# Fitting a minibinder to a DUF4123 protein

How does a small protein hold a surface that mixes oily side chains with charges of both signs? Covering a hydrophobic group releases water, but covering a polar group is costly unless it gains a new partner. This is the problem posed by our site on a DUF4123 domain-containing protein from Enterobacterales.

The target sequence is MNRLNKIDLPTDQKEASALIKEYLFGSVSLFMSEDVTVVRPEFGASCSTYAVIDAMYKPDISIFLDAYDTEWECLWKGESQEHFELFAPYIVKVTPDTQFSEWLLESGWGKEWGIYLRSYLPLSKLTHHLRKFNQIYNEIDERWVMFRYYAPVTVKTFIPFMSASDFAEFTDGITQIISEDPEQRRLLVI

The starting binder, 64 residues long and our first lead, is VKVELLRVVKVTDDDDDEDGKEVLFKVTNDDGEVIYVPAELPSNAKKSDVQELVDELKEIFENL

All structures and outcomes here come from computation, and none from experiment. Mutations are always in the binder, and target residues are identified as such.

## 1. Asp16Glu + Glu22Tyr + Gln51Tyr

Does Asp16Glu + Glu22Tyr + Gln51Tyr favour binding or disfavour it? The prediction disfavours it, and no reliable bound structure emerges. In the current lead, Asp16 and Glu22 form salt bridges with target Lys6 and Arg3, while Gln51 hydrogen-bonds to target Ser33. Removing the charge at 22 may hurt, but the mutations cannot be judged separately.

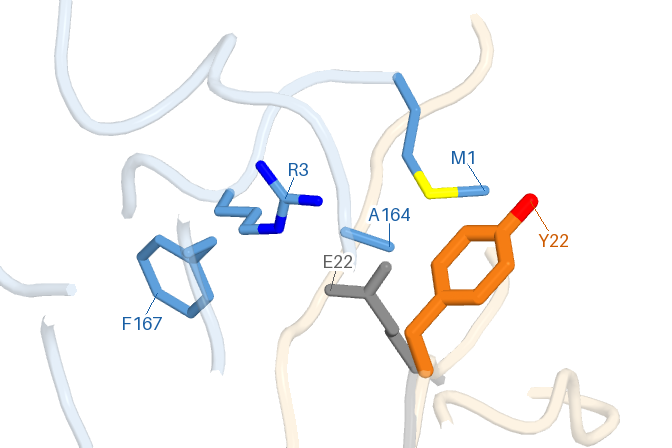
Glu22Tyr, overlaid on the lead's pose near target Met1, Arg3 and Phe167, with the old side chain gray, the new one orange and the target blue. The close-ups each come from a single predicted structure, whose polar contacts are dashed; the discussion ignores those that don't recur across predictions.

## 2. Glu52Ala

Would Glu52Ala strengthen the binder's grip? No, predicted binding stays roughly where it was. Neither side chain makes lasting contact with the target from this helix position. Leu5 loses its contact with target Phe31, at no evident cost.

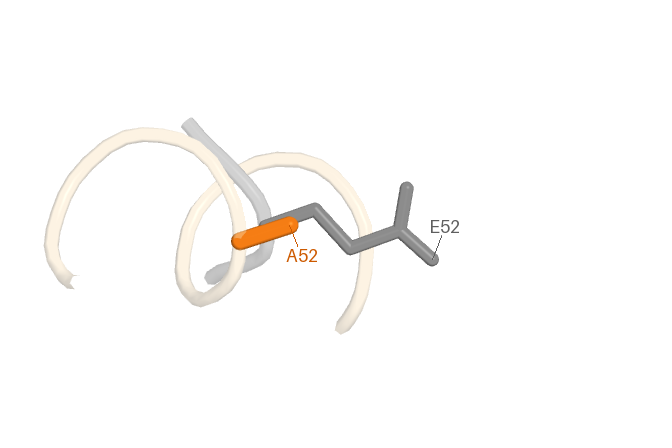
Glu52Ala, with no target residue close enough to draw.

## 3. Lys10Asp

What would you expect Lys10Asp to do to binding? Probably nothing, by prediction. Lys10, on the first strand, rests against target Asn5, whereas aspartate only grazes target Asn2. Some polar contacts disappear elsewhere and Val11 gains target Arg3. The lysine's charge seems dispensable.

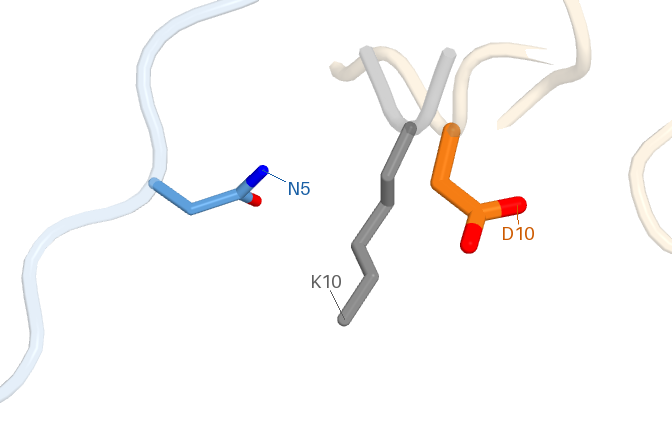
Lys10Asp beside target Asn5.

## 4. Arg7Ser + Val9Leu + Glu22Ile

Does Arg7Ser + Val9Leu + Glu22Ile help or hinder? It is predicted to hinder, leaving the binder's placement uncertain. In the current lead, Arg7 hydrogen-bonds to the backbone of target Ile174, Thr175 and Ile190, while Val9 and Glu22 both meet target Arg3. Serine has much less reach and isoleucine has no charge, so either could contribute.

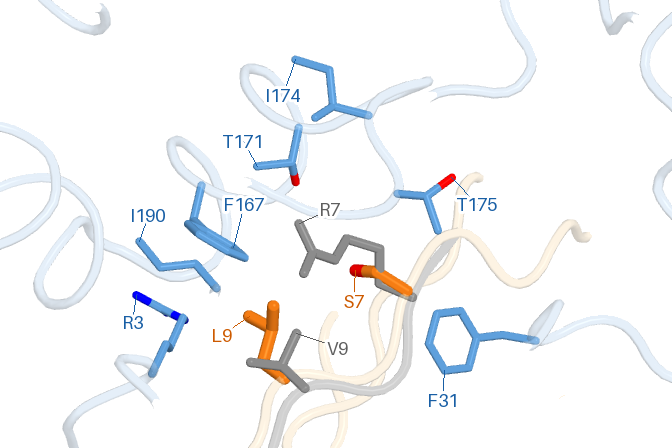
Arg7Ser and Val9Leu, overlaid on the lead's pose near target Arg3, Phe167, Thr175 and Ile190.

## 5. Thr12Ile + Glu22Ala

Would Thr12Ile + Glu22Ala tighten the hold? No, the modelled grip weakens, with no dependable pose. Thr12 hydrogen-bonds to the backbone of target Asn2, and isoleucine lacks its hydroxyl. Alanine cannot keep the bridge to target Arg3. Suspicion gathers on losing Glu22, though it is never changed alone.

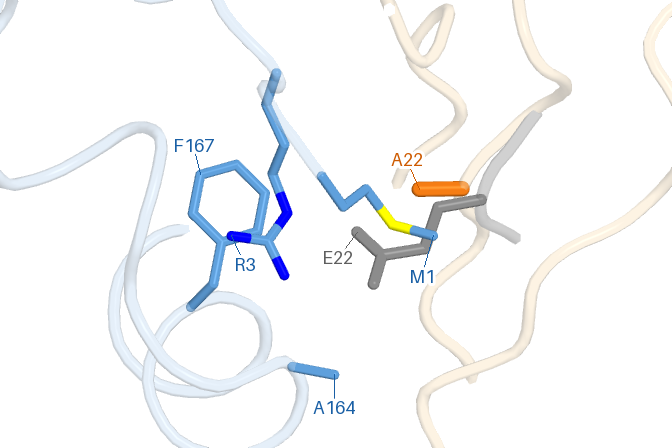
Glu22Ala, overlaid on the lead's pose near target Met1, Arg3 and Phe167.

## 6. Lys47Val

What do you expect from Lys47Val? Stronger predicted binding, and this design becomes the current lead. Lysine on the helix hardly reaches target Met32, but valine settles against target Phe31 and Val36. A compact hydrocarbon probably suits these oily neighbours better than a flexible, charged chain. The gain comes despite Arg7 losing its bond to target Ile174.

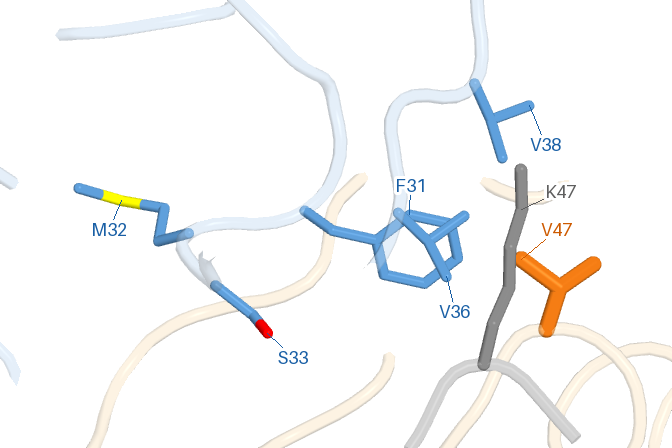
Lys47Val near target Phe31, Met32 and Val36.

## 7. Arg7Asn

Does Arg7Asn favour binding or disfavour it? The prediction strongly disfavours it, and gives no trustworthy pose. Arg7 still bonds to the backbone of target Thr175 and Ile190. The shorter asparagine probably cannot span both, and this particular lead seems to rely on that reach.

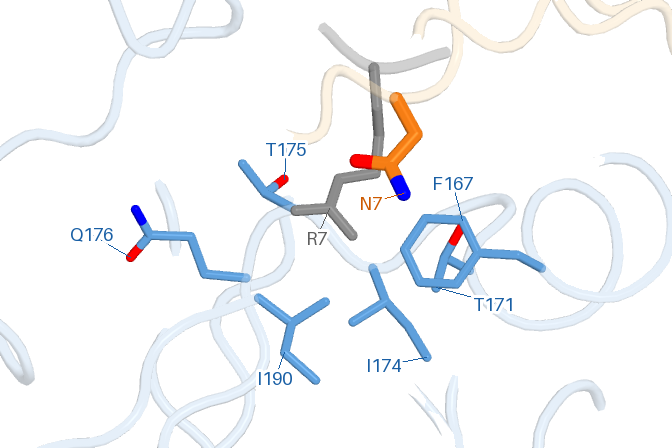
Arg7Asn, overlaid on the lead's pose near target Ile174, Thr175 and Ile190.

## 8. Pro38Ser + Glu40Ile + Gln51Leu

Would Pro38Ser + Glu40Ile + Gln51Leu strengthen the grip? Yes, predicted binding improves, and all three mutations pass into the current lead. On the third strand, Ile40 replaces a charged side chain against target Met1, plausibly a better match for methionine. Ser38 touches target Ala164 more lightly than proline does. Gln51 has no steady partner by now, and leucine just brushes target Val36. The credit belongs to the set.

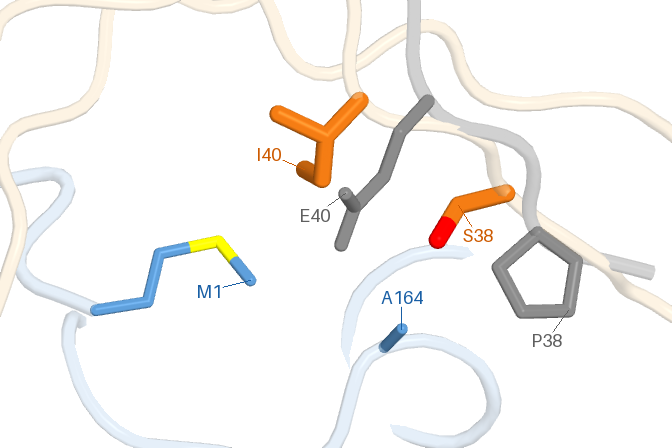
Glu40Ile and Pro38Ser beside target Met1 and Ala164.

## 9. Leu5Phe + Arg7Asn

What should Leu5Phe + Arg7Asn do to binding? It is predicted to strengthen it greatly, and the pair joins the current lead. Leu5 leans on target Phe31, whereas Phe5 lies against target Leu30, Val39 and Phe43 and makes a backbone hydrogen bond to target Arg40. Asn7 keeps arginine's remaining bond, to the backbone of target Thr175, and packs there too. Lys46 and Val47 gain target Glu34, while Glu4 loses its bridge to target Arg40.

Since Arg7Asn alone fares badly in design 7, the ring filling a hydrophobic patch is the likelier cause. Phe5 is never tested alone, however, and the background has changed.

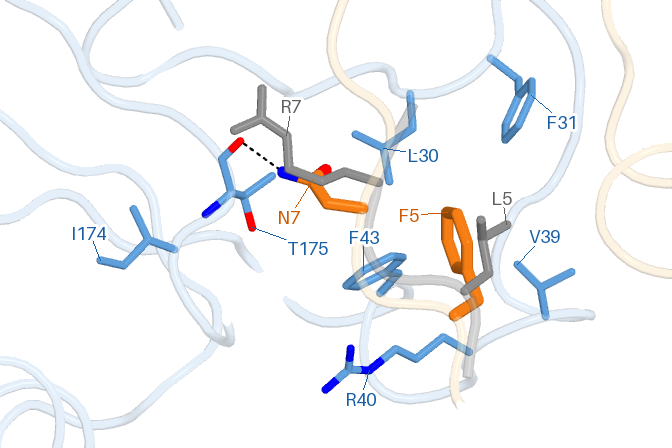
Leu5Phe and Arg7Asn among target Leu30, Val39, Phe43 and Thr175.

## 10. Leu6Phe + Glu22Arg

Does Leu6Phe + Glu22Arg help or hinder? It hinders badly in the prediction, which settles on no clear pose. Leu6 lies against target Asp172, where a ring might crowd. Glu22 touches target Met1 and pairs with target Arg3, so arginine would presumably turn attraction into repulsion. Either mutation could be responsible.

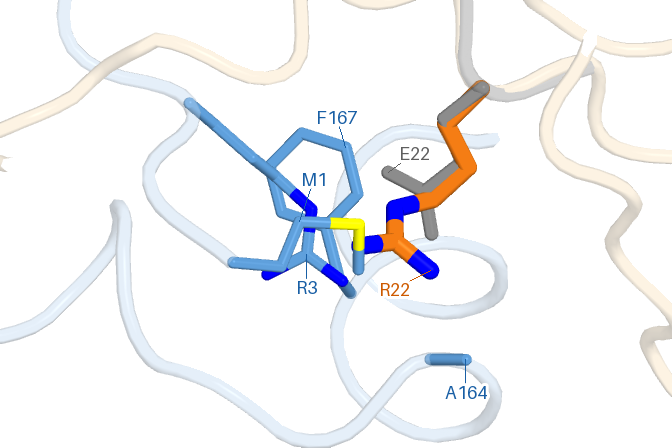
Glu22Arg, overlaid on the lead's pose near target Met1 and Arg3.

## 11. Lys10Arg

Would Lys10Arg improve the grip? No, computed binding is about the same, so lysine stays. Arginine keeps the packing against target Asn5 and adds a hydrogen bond to it. That bond may merely replace one with water, which fits this position's indifference to aspartate.

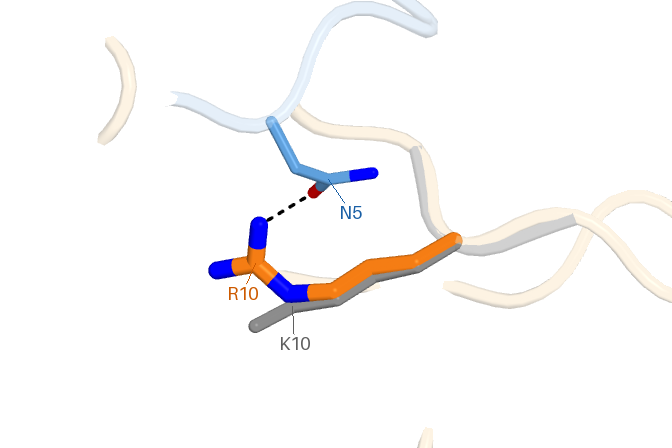
Lys10Arg beside target Asn5.

## 12. Leu6Gln + Val9Ile + Ile40Val

What would you expect of Leu6Gln + Val9Ile + Ile40Val? Weaker predicted binding. Gln6 gives up leucine's packing on target Asp172, though it gains a backbone hydrogen bond to target Arg40. Ile9 keeps valine's partners, target Arg3 and Phe167, while Val40 scarcely reaches target Met1. Lost packing at 6, 40 or both is a reasonable explanation.

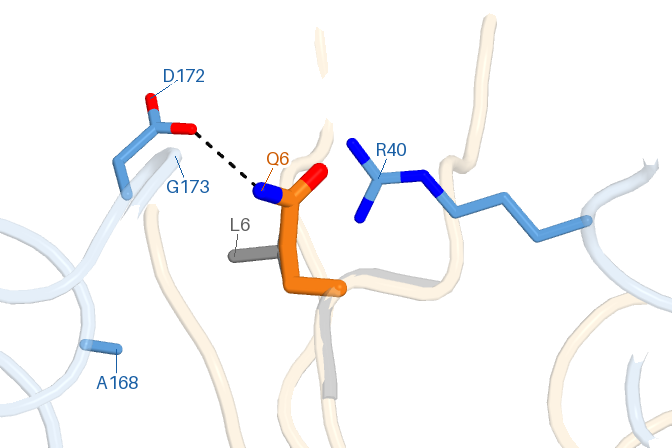
Leu6Gln near target Arg40, Ala168 and Asp172.

## 13. Leu24Phe

Does Leu24Phe favour binding or disfavour it? The model disfavours it. From the second strand, both side chains meet target Phe167 and Ala168. Elsewhere the first strand gains contacts, but Phe5 loses target Leu30. The larger ring may disturb the fit, although the contacts give no clear explanation.

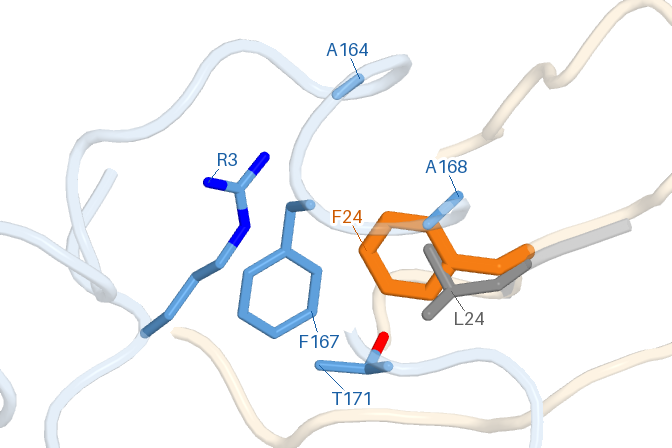
Leu24Phe near target Phe167, Ala168 and Thr171.

## 14. Leu6Gln + Ile40Gly

Would Leu6Gln + Ile40Gly firm up the hold? No, the predicted grip is far weaker. Gln6 makes the same trade as before, and glycine abandons target Met1 altogether. Phe5 also loses target Leu30, and Asn7 its packing on target Thr175. The steeper fall than in design 12 suggests that bulk at 40 matters, though the designs also differ at 9.

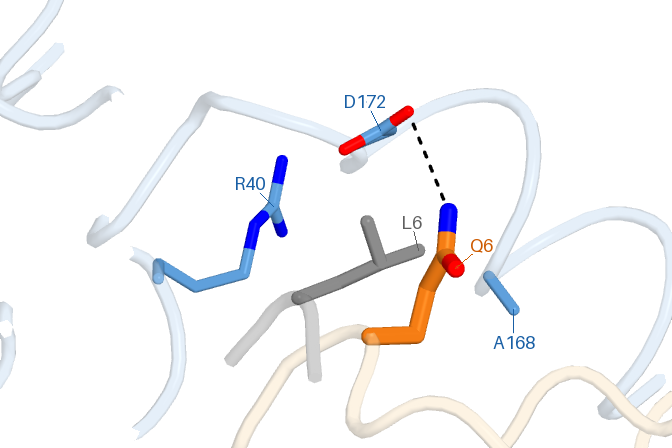
Leu6Gln near target Arg40, Ala168 and Asp172.

## 15. Lys26Leu

What is Lys26Leu likely to do? It sharply weakens predicted binding, and no convincing complex forms. Lys26, on the second strand, makes a salt bridge with target Asp172. Leucine cannot supply the charge and may leave that carboxylate covered but poorly compensated. As a lone mutation, this is our clearest evidence for a charge pair.

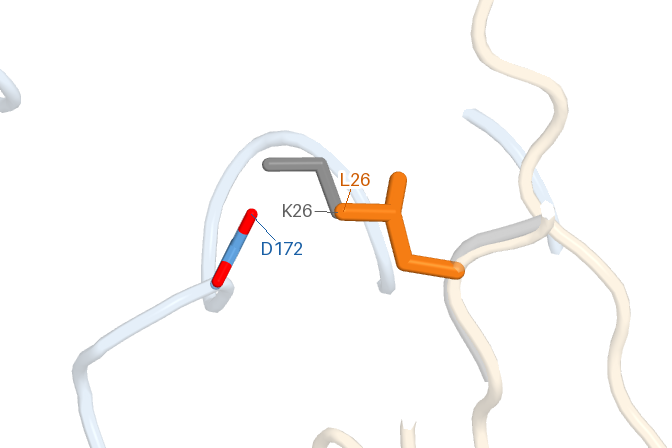
Lys26Leu, overlaid on the lead's pose beside target Asp172.

## 16. Thr12Gln + Ser38Leu

Does Thr12Gln + Ser38Leu help or hinder? The prediction is much worse, with the pose unresolved. Thr12 pairs backbone to backbone with target Asn2, and Ser38 skims target Ala164. Glutamine may hold the strand's shape less well, or leucine may need too much room, but we cannot tell which.

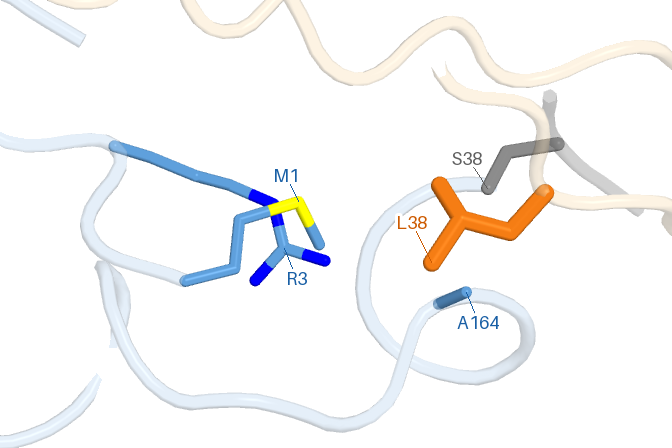
Ser38Leu, overlaid on the lead's pose near target Met1, Arg3 and Ala164.

## 17. Asp16Thr

Would Asp16Thr strengthen the grip? No, predicted binding hardly moves, and aspartate stays. This loop position no longer pairs with target Lys6, and neither side chain finds a steady partner.

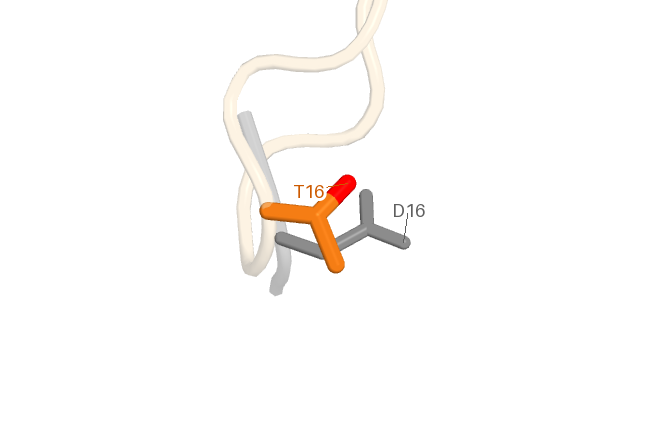
Asp16Thr, with no target residue close enough to draw.

## What this target wants

The best overall is design 9, carrying Leu5Phe + Arg7Asn + Pro38Ser + Glu40Ile + Lys47Val + Gln51Leu. It has a confidently modelled interface and is predicted to bind far better than the start.

Its sequence is VKVEFLNVVKVTDDDDDEDGKEVLFKVTNDDGEVIYVSAILPSNAKVSDVLELVDELKEIFENL

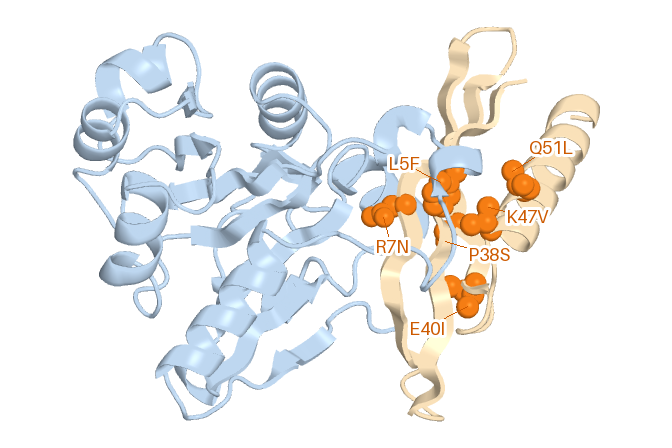
The whole final complex, with the target pale blue, the binder pale orange and side chains that differ from the start as orange spheres.

The predictions favour hydrophobic side chains facing the target's Leu30, Phe31, Val39 and Phe43: an aromatic ring at binder position 5, supported by Val8, Val47, Val50 and Leu51. They also favour isoleucine at 40 against target Met1, and leucine at 6 and 24.

Polar groups do best with matched partners. Lys26 pairs with target Asp172, which also accepts a hydrogen bond from the binder's untested Tyr36. Glu22 pairs with target Arg3, and Thr12 with the backbone of target Asn2, though both are only changed alongside other positions. Position 7 bonds to the backbone of target Thr175, with asparagine succeeding only in the background that includes Phe5.

Positions 10, 16 and 52 appear tolerant. The predictions argue against removing the charge at 26 or enlarging 24 and, less directly, against losing the acid at 22, shrinking 40 or putting a bulky residue at 38.